Antibody substitutions against an arthropod receptor-type protein kinase

Target sequence: MSSISAQGVVERASAELTKRINGLGLRTSKHHVHSLPNLTVLSLSGCSKVTDDGVELIAENLPRLRSLDLSWCSRITDAALEYIACDLNNLEELTLDRCVHITDIGVGYISTMVSLSALFLRWCSQLRDFGLQHLCVMRSLQVLSVAGCPLLTSSGLSSLIQLRHLHELELTNCPGTSRELFDYLREHLPRCLIIE

Starting antibody Fv, heavy and light variable domains: VH: QVQLVQSGAEVKKPGSSVKVSCKASGYTFTKYGISWVRQAPGQGLEWIGGIFPNFGVANYNAKFQGRVTITVDKSTTTAYMELSSLRSEDTAVYFCARLPEGTFDGYMEVWGQGTTVTVSS VL: DIQMTQSPSSLSASVGDRVTITCKASQSIIKRLAWYQQKPGKAPKFLIYAASNLHSGVPDRFSGSGSGTDFTLTISSLQPEDFATYFCQQRFFFPVTFGQGTKLEIK

The target is an arthropod receptor-type protein kinase, possibly a single domain of it. Residues are numbered sequentially along each chain shown, without an antibody numbering scheme. All structures and binding effects here are computed rather than measured, and they may be mistaken.

The site is largely helical. In the starting model, heavy-chain CDR-H2 lies against a patch that includes target Ser154, Leu181 and Tyr184, while CDR-H3 reaches target Phe130, Gln133 and Gln162. The light chain shares target Phe130 and also covers His134 and part of the stretch from Asp104 to Thr112. Each step is compared with the parent sequence, meaning the best design up to that point.

Step 1. Is binding lost with heavy-chain F52N/T103N?

Result: No, binding is predicted to improve, and this variant becomes the parent sequence. In CDR-H2, Phe52 only grazes target Ser155, Ser158 and Tyr184, whereas Asn52 sits against Ser155 and hydrogen bonds to both serines. A small amide plausibly suits these hydroxyls better than a phenyl ring does. In CDR-H3, Thr103 rests on target Gln133, but Asn103 only brushes Gln133 and Gln162. Heavy-chain Val57 also gains contact with target Ser155, and the heavy-chain Gly102 backbone gains a hydrogen bond to target Ser159. The contacts point toward position 52, although neither substitution is tested alone.

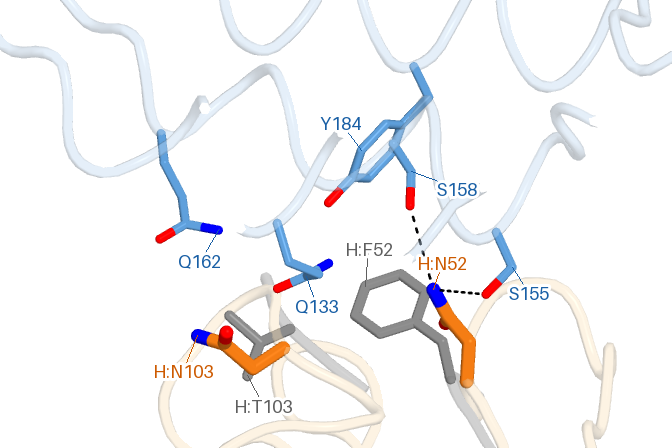
Heavy-chain F52N/T103N, with old side chains in gray, new ones in orange, and target Gln133, Ser155, Ser158, Gln162 and Tyr184 in blue. Dashes in these pictures mark polar contacts in a single prediction; a bond that most other predictions lack is treated as absent in the text.

Step 2. What effect does light-chain F93W have on affinity for the target?

Result: Predicted affinity decreases, so the parent sequence keeps Phe93. Either ring at this CDR-L3 position lies against target Asp104 and Ile105, and the variant adds a contact between heavy-chain Asn54 and target Tyr184. These contacts do not explain the decline, though the larger indole may be harder to accommodate.

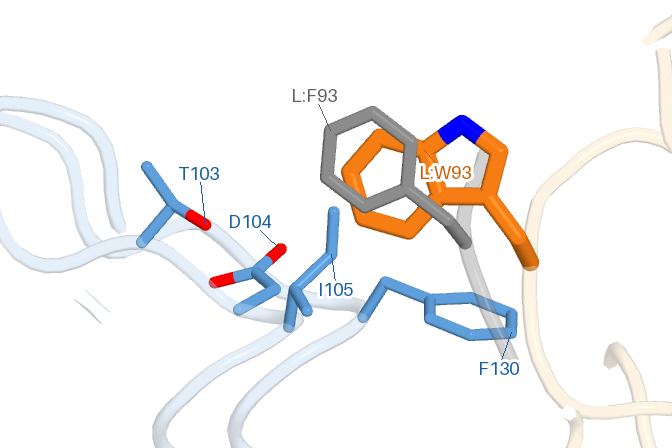
Light-chain F93W beside target Thr103, Asp104, Ile105 and Phe130.

Step 3. Does heavy-chain F55L make the antibody less effective at binding?

Result: Yes, it is predicted to be far less effective, and the substitution is dropped. Phe55 in CDR-H2 nestles among target Ser154, Ser158, Glu180, Leu181 and Tyr184. With leucine, the antibody cannot be placed reliably on the target, so its new contacts are unknown. Leucine is also hydrophobic, which suggests that this patch needs the breadth and flat shape of the ring.

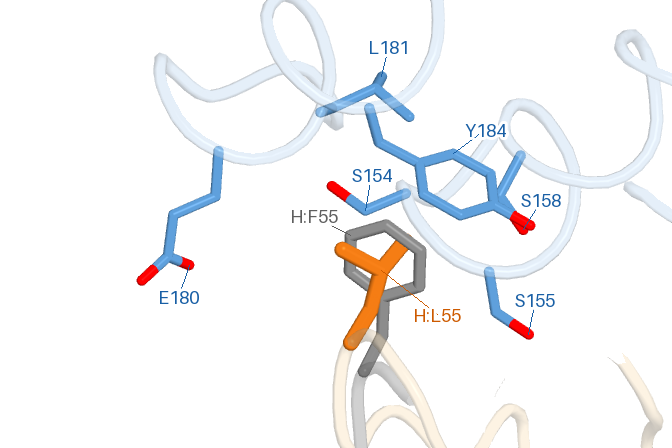
Heavy-chain F55L with target Ser154, Ser158, Glu180, Leu181 and Tyr184.

Step 4. How does heavy-chain N52Q alter recognition of the target?

Result: Modelled recognition worsens, and Asn52 stays. Glutamine still touches target Ser155 but loses the hydrogen bonds to Ser155 and Ser158. The bond from the heavy-chain Gly102 backbone to target Ser159 also disappears. Both side chains end in an amide, so the extra methylene probably carries that group out of register with the serines.

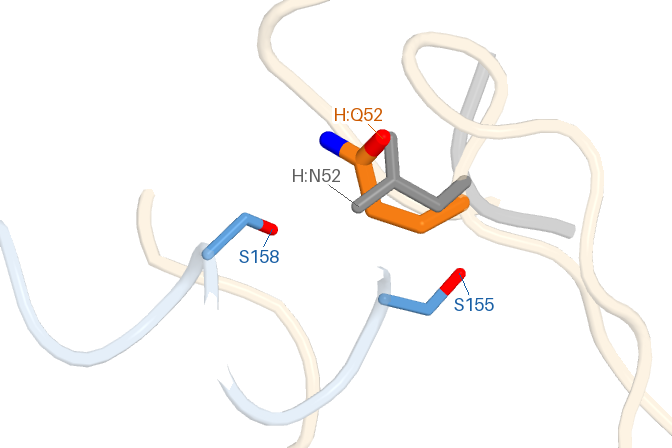
Heavy-chain N52Q next to target Ser155 and Ser158.

Step 5. Is heavy-chain F55I/G102N likely to harm binding?

Result: Yes, the predicted harm is large, and neither substitution is kept. In the parent sequence, Phe55 covers the patch around target Leu181 and Tyr184, and the Gly102 backbone in CDR-H3 hydrogen bonds to target Gln133, Ser159 and Gln162. The variant yields no trustworthy bound structure. Loss of the ring is a likely cause, given step 3, but replacing a flexible glycine could also contribute.

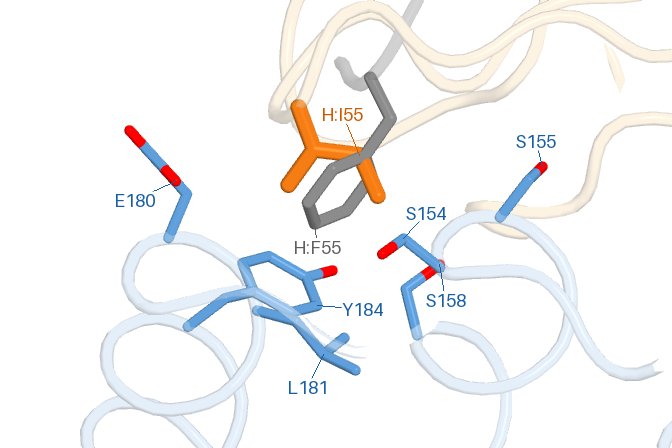
Heavy-chain F55I among target Ser154, Ser158, Glu180, Leu181 and Tyr184.

Step 6. Is binding lost with heavy-chain N103Y and light-chain I30L together?

Result: Yes, computed binding declines sharply, and the parent sequence stands. Heavy-chain Tyr103 presses against target Gln133, which asparagine only skims. In CDR-L1, Leu30 meets target Tyr109 just as isoleucine does. Nothing in these contacts accounts for so large a loss, and it cannot be assigned to either substitution.

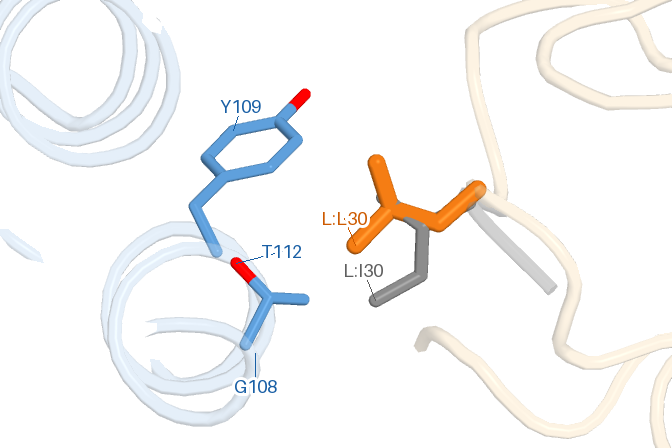
Light-chain I30L near target Gly108, Tyr109 and Thr112.

Step 7. What does heavy-chain F104Y do to affinity?

Result: It has no discernible effect on predicted affinity, and the parent sequence retains Phe104. This CDR-H3 ring lies on target Gly156, and tyrosine keeps that contact while also reaching Ser155. The added hydroxyl appears to be tolerated without offering a clear benefit.

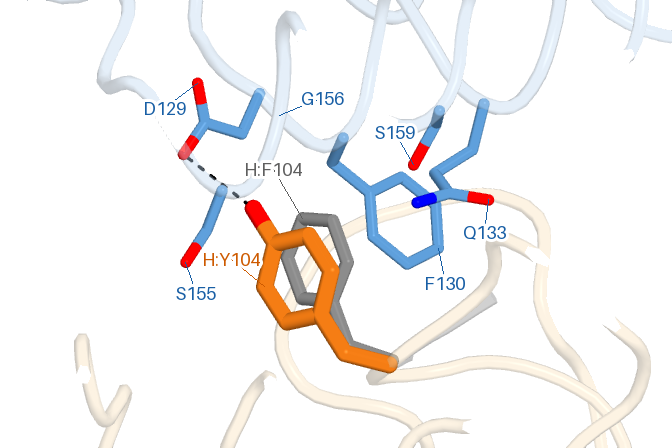
Heavy-chain F104Y with target Asp129, Phe130, Gln133, Ser155, Gly156 and Ser159.

Step 8. Does heavy-chain G102L/F104Y render the antibody less effective at binding?

Result: Yes, it is expected to be less effective, and the pair is set aside. Leu102 touches target Ile161 and keeps the backbone hydrogen bond to Gln162, but loses those to Gln133 and Ser159. The ring at heavy-chain position 104 shifts from target Gly156 to Gln133. Heavy-chain Asn54 and Asn103 settle against target Tyr184 and Gln133, respectively, yet heavy-chain Asn52 lets go of target Ser155 and light-chain Phe93 leaves target Asp104. Since F104Y alone is about neutral, G102L is the likelier cause, perhaps because its bulk displaces the loop.

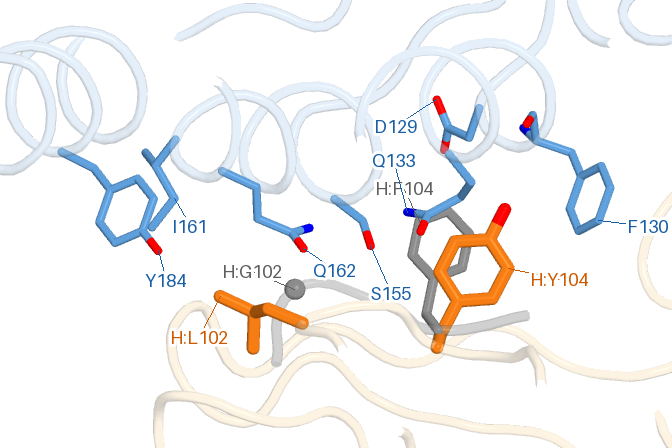
Heavy-chain G102L/F104Y with target Phe130, Gln133, Ser155, Ile161 and Gln162.

Step 9. How does light-chain F94E change the way the antibody recognises the target?

Result: Predicted recognition improves greatly, and Glu94 enters the parent sequence. Both side chains at this CDR-L3 position lean on target Phe130, and light-chain Ile30 loses its contact with target Tyr109, so these contacts do not explain the gain. One possibility is that the methylenes of glutamate preserve the packing while its carboxylate suits the polar surroundings better than a ring does.

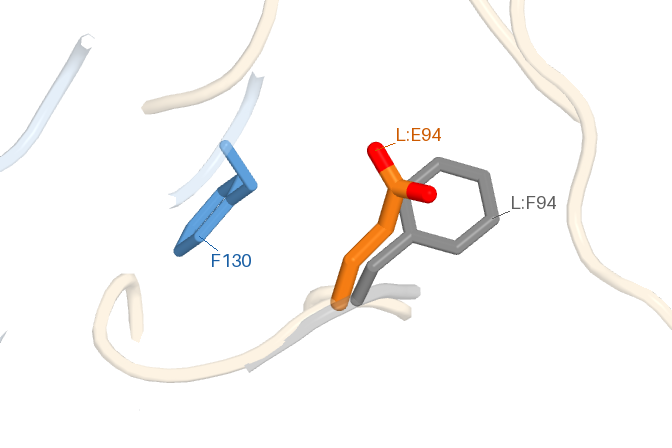
Light-chain F94E beside target Phe130.

Step 10. Is heavy-chain F55S combined with light-chain E94R likely to be harmful?

Result: Yes, it is predicted to be very harmful, and both substitutions are discarded. Heavy-chain Ser55 touches only target Ser155, giving up the broad patch under the ring. Light-chain Arg94 still meets target Phe130, but with the charge reversed. Heavy-chain Lys31 gains target His188, while heavy-chain Val57 loses target Thr153, and light-chain Phe93 and Val96 lose target Asp104 and Phe130, respectively. Both the missing ring and the charge reversal could contribute.

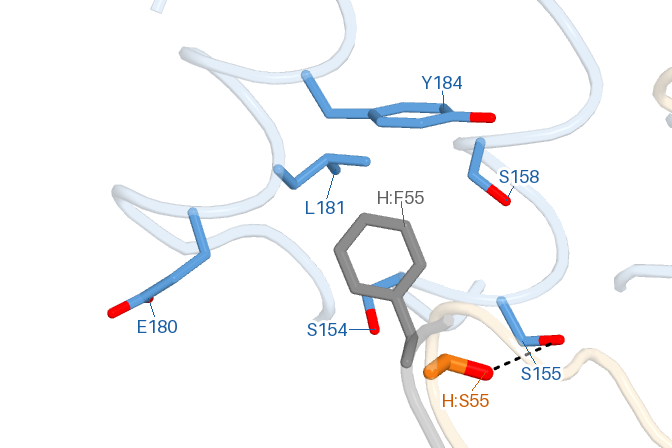
Heavy-chain F55S with target Ser154, Ser155, Ser158, Glu180, Leu181 and Tyr184.

Step 11. Is binding lost with heavy-chain D105V plus light-chain F92L?

Result: Yes, modelled binding declines, leaving the parent sequence unchanged. Val105 in CDR-H3 contacts target Phe130, as aspartate does. Leu92 in CDR-L3 retains target Gly108, Tyr109 and His134, including the backbone hydrogen bond to His134, but no longer reaches Ile105. Elsewhere, CDR-H3 gains contacts with target Gln133 and light-chain Ile30 regains target Tyr109, while the bond from heavy-chain Asn52 to target Ser155 and some CDR-L3 packing are lost. The shorter reach of leucine may matter, but its effect is not isolated.

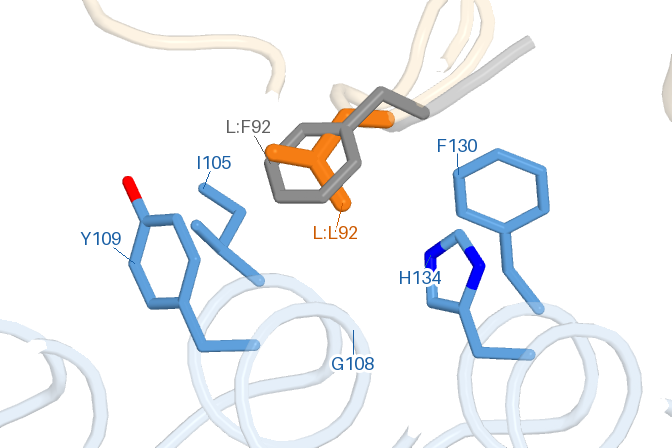
Light-chain F92L among target Ile105, Gly108, Tyr109, Phe130 and His134.

Step 12. How is affinity affected by light-chain F93A?

Result: Computed affinity increases, and Ala93 is carried forward. Phenylalanine lies against target Asp104 and Ile105, whereas alanine makes only glancing contact with Ile105 and Phe130. Alanine thus ranks above phenylalanine, which ranks above tryptophan in step 2. The trend suggests that bulk here costs more than its contacts return.

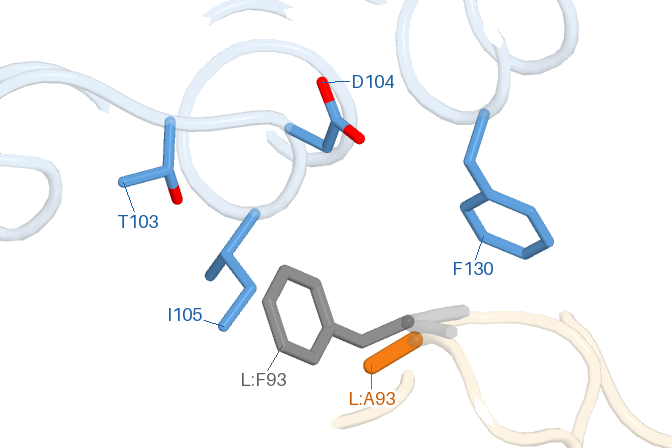
Light-chain F93A near target Thr103, Asp104, Ile105 and Phe130.

Step 13. Does heavy-chain F55S with light-chain R32T make the antibody a less effective binder?

Result: Yes, it is far less effective in the prediction, and the parent sequence is retained. Heavy-chain Ser55 again reaches only target Ser155, and heavy-chain Val57 again loses target Thr153. In CDR-L1, Arg32 hydrogen bonds to target Ser111, but the shorter threonine finds no lasting partner, although light-chain Ile30 regains target Tyr109. The result matches the other losses of Phe55, so the separate cost of R32T is unknown.

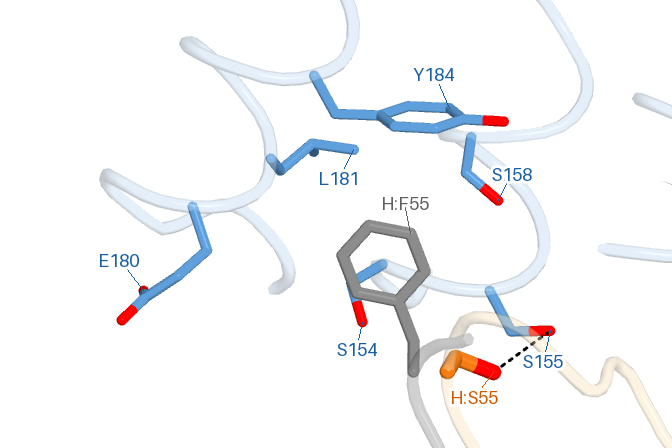
Heavy-chain F55S facing target Ser154, Ser155, Ser158, Glu180, Leu181 and Tyr184.

Step 14. How do heavy-chain D105Y and light-chain R91Y together alter recognition?

Result: Recognition is predicted to improve, and both join the parent sequence. Heavy-chain Asp105 touches only target Phe130, whereas Tyr105 spreads across Asp129, Phe130 and Gln133. In CDR-L3, Tyr91 gives up the hydrogen bond that arginine makes to target Gln133 and merely grazes Phe130 and His134. Heavy-chain Asn103 now bonds to that glutamine, and light-chain Ile30 regains target Tyr109. Broader packing and removal of a negative charge near target Asp129 may both help, though neither substitution can be credited alone.

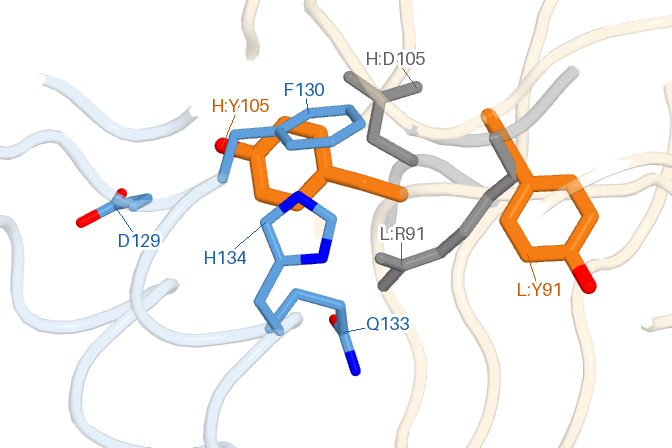
Heavy-chain D105Y and light-chain R91Y with target Asp129, Phe130, Gln133 and His134.

The best design overall carries heavy-chain F52N/T103N/D105Y and light-chain R91Y/F93A/F94E. It is predicted to bind far better than the starting antibody, and its interface is modelled with confidence.

Final sequence: VH: QVQLVQSGAEVKKPGSSVKVSCKASGYTFTKYGISWVRQAPGQGLEWIGGINPNFGVANYNAKFQGRVTITVDKSTTTAYMELSSLRSEDTAVYFCARLPEGNFYGYMEVWGQGTTVTVSS VL: DIQMTQSPSSLSASVGDRVTITCKASQSIIKRLAWYQQKPGKAPKFLIYAASNLHSGVPDRFSGSGSGTDFTLTISSLQPEDFATYFCQQYFAEPVTFGQGTKLEIK

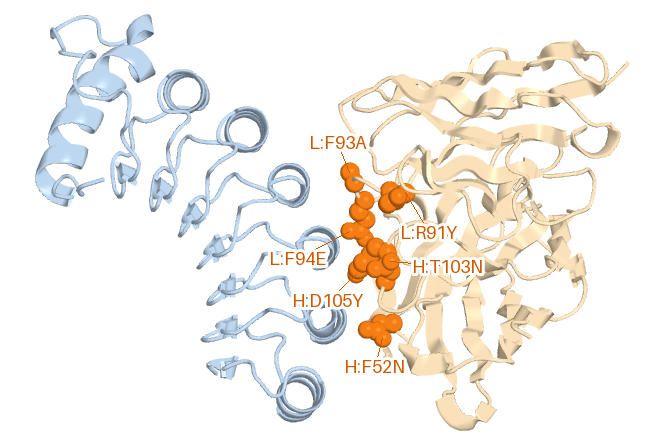
The whole final complex, with the target in pale blue, the antibody in pale orange and the side chains that differ from the start as orange spheres.

In this complex, light-chain Glu94 forms a salt bridge with target Arg128. That pairing may explain the gain in step 9, even though the like charge of target Asp104 is close by.

On the heavy chain, the predictions favor phenylalanine at 55 against target Leu181 and Tyr184, and a short amide at 52 for target Ser155 and Ser158. Position 104 accepts phenylalanine or tyrosine. With less certainty, because they change only in pairs, glycine is favored at 102, and asparagine at 103 and tyrosine at 105 around target Gln133.

On the light chain, the predictions favor glutamate at 94 near target Arg128 and a small side chain at 93. The best design also keeps Phe92 against target Ile105 and His134, Ile30 against target Tyr109, and Arg32 bonded to target Ser111. The changes to avoid are a longer amide at heavy-chain 52, a bulky ring at light-chain 93 and, above all, removal of heavy-chain Phe55, since every variant lacking it is predicted to bind far worse.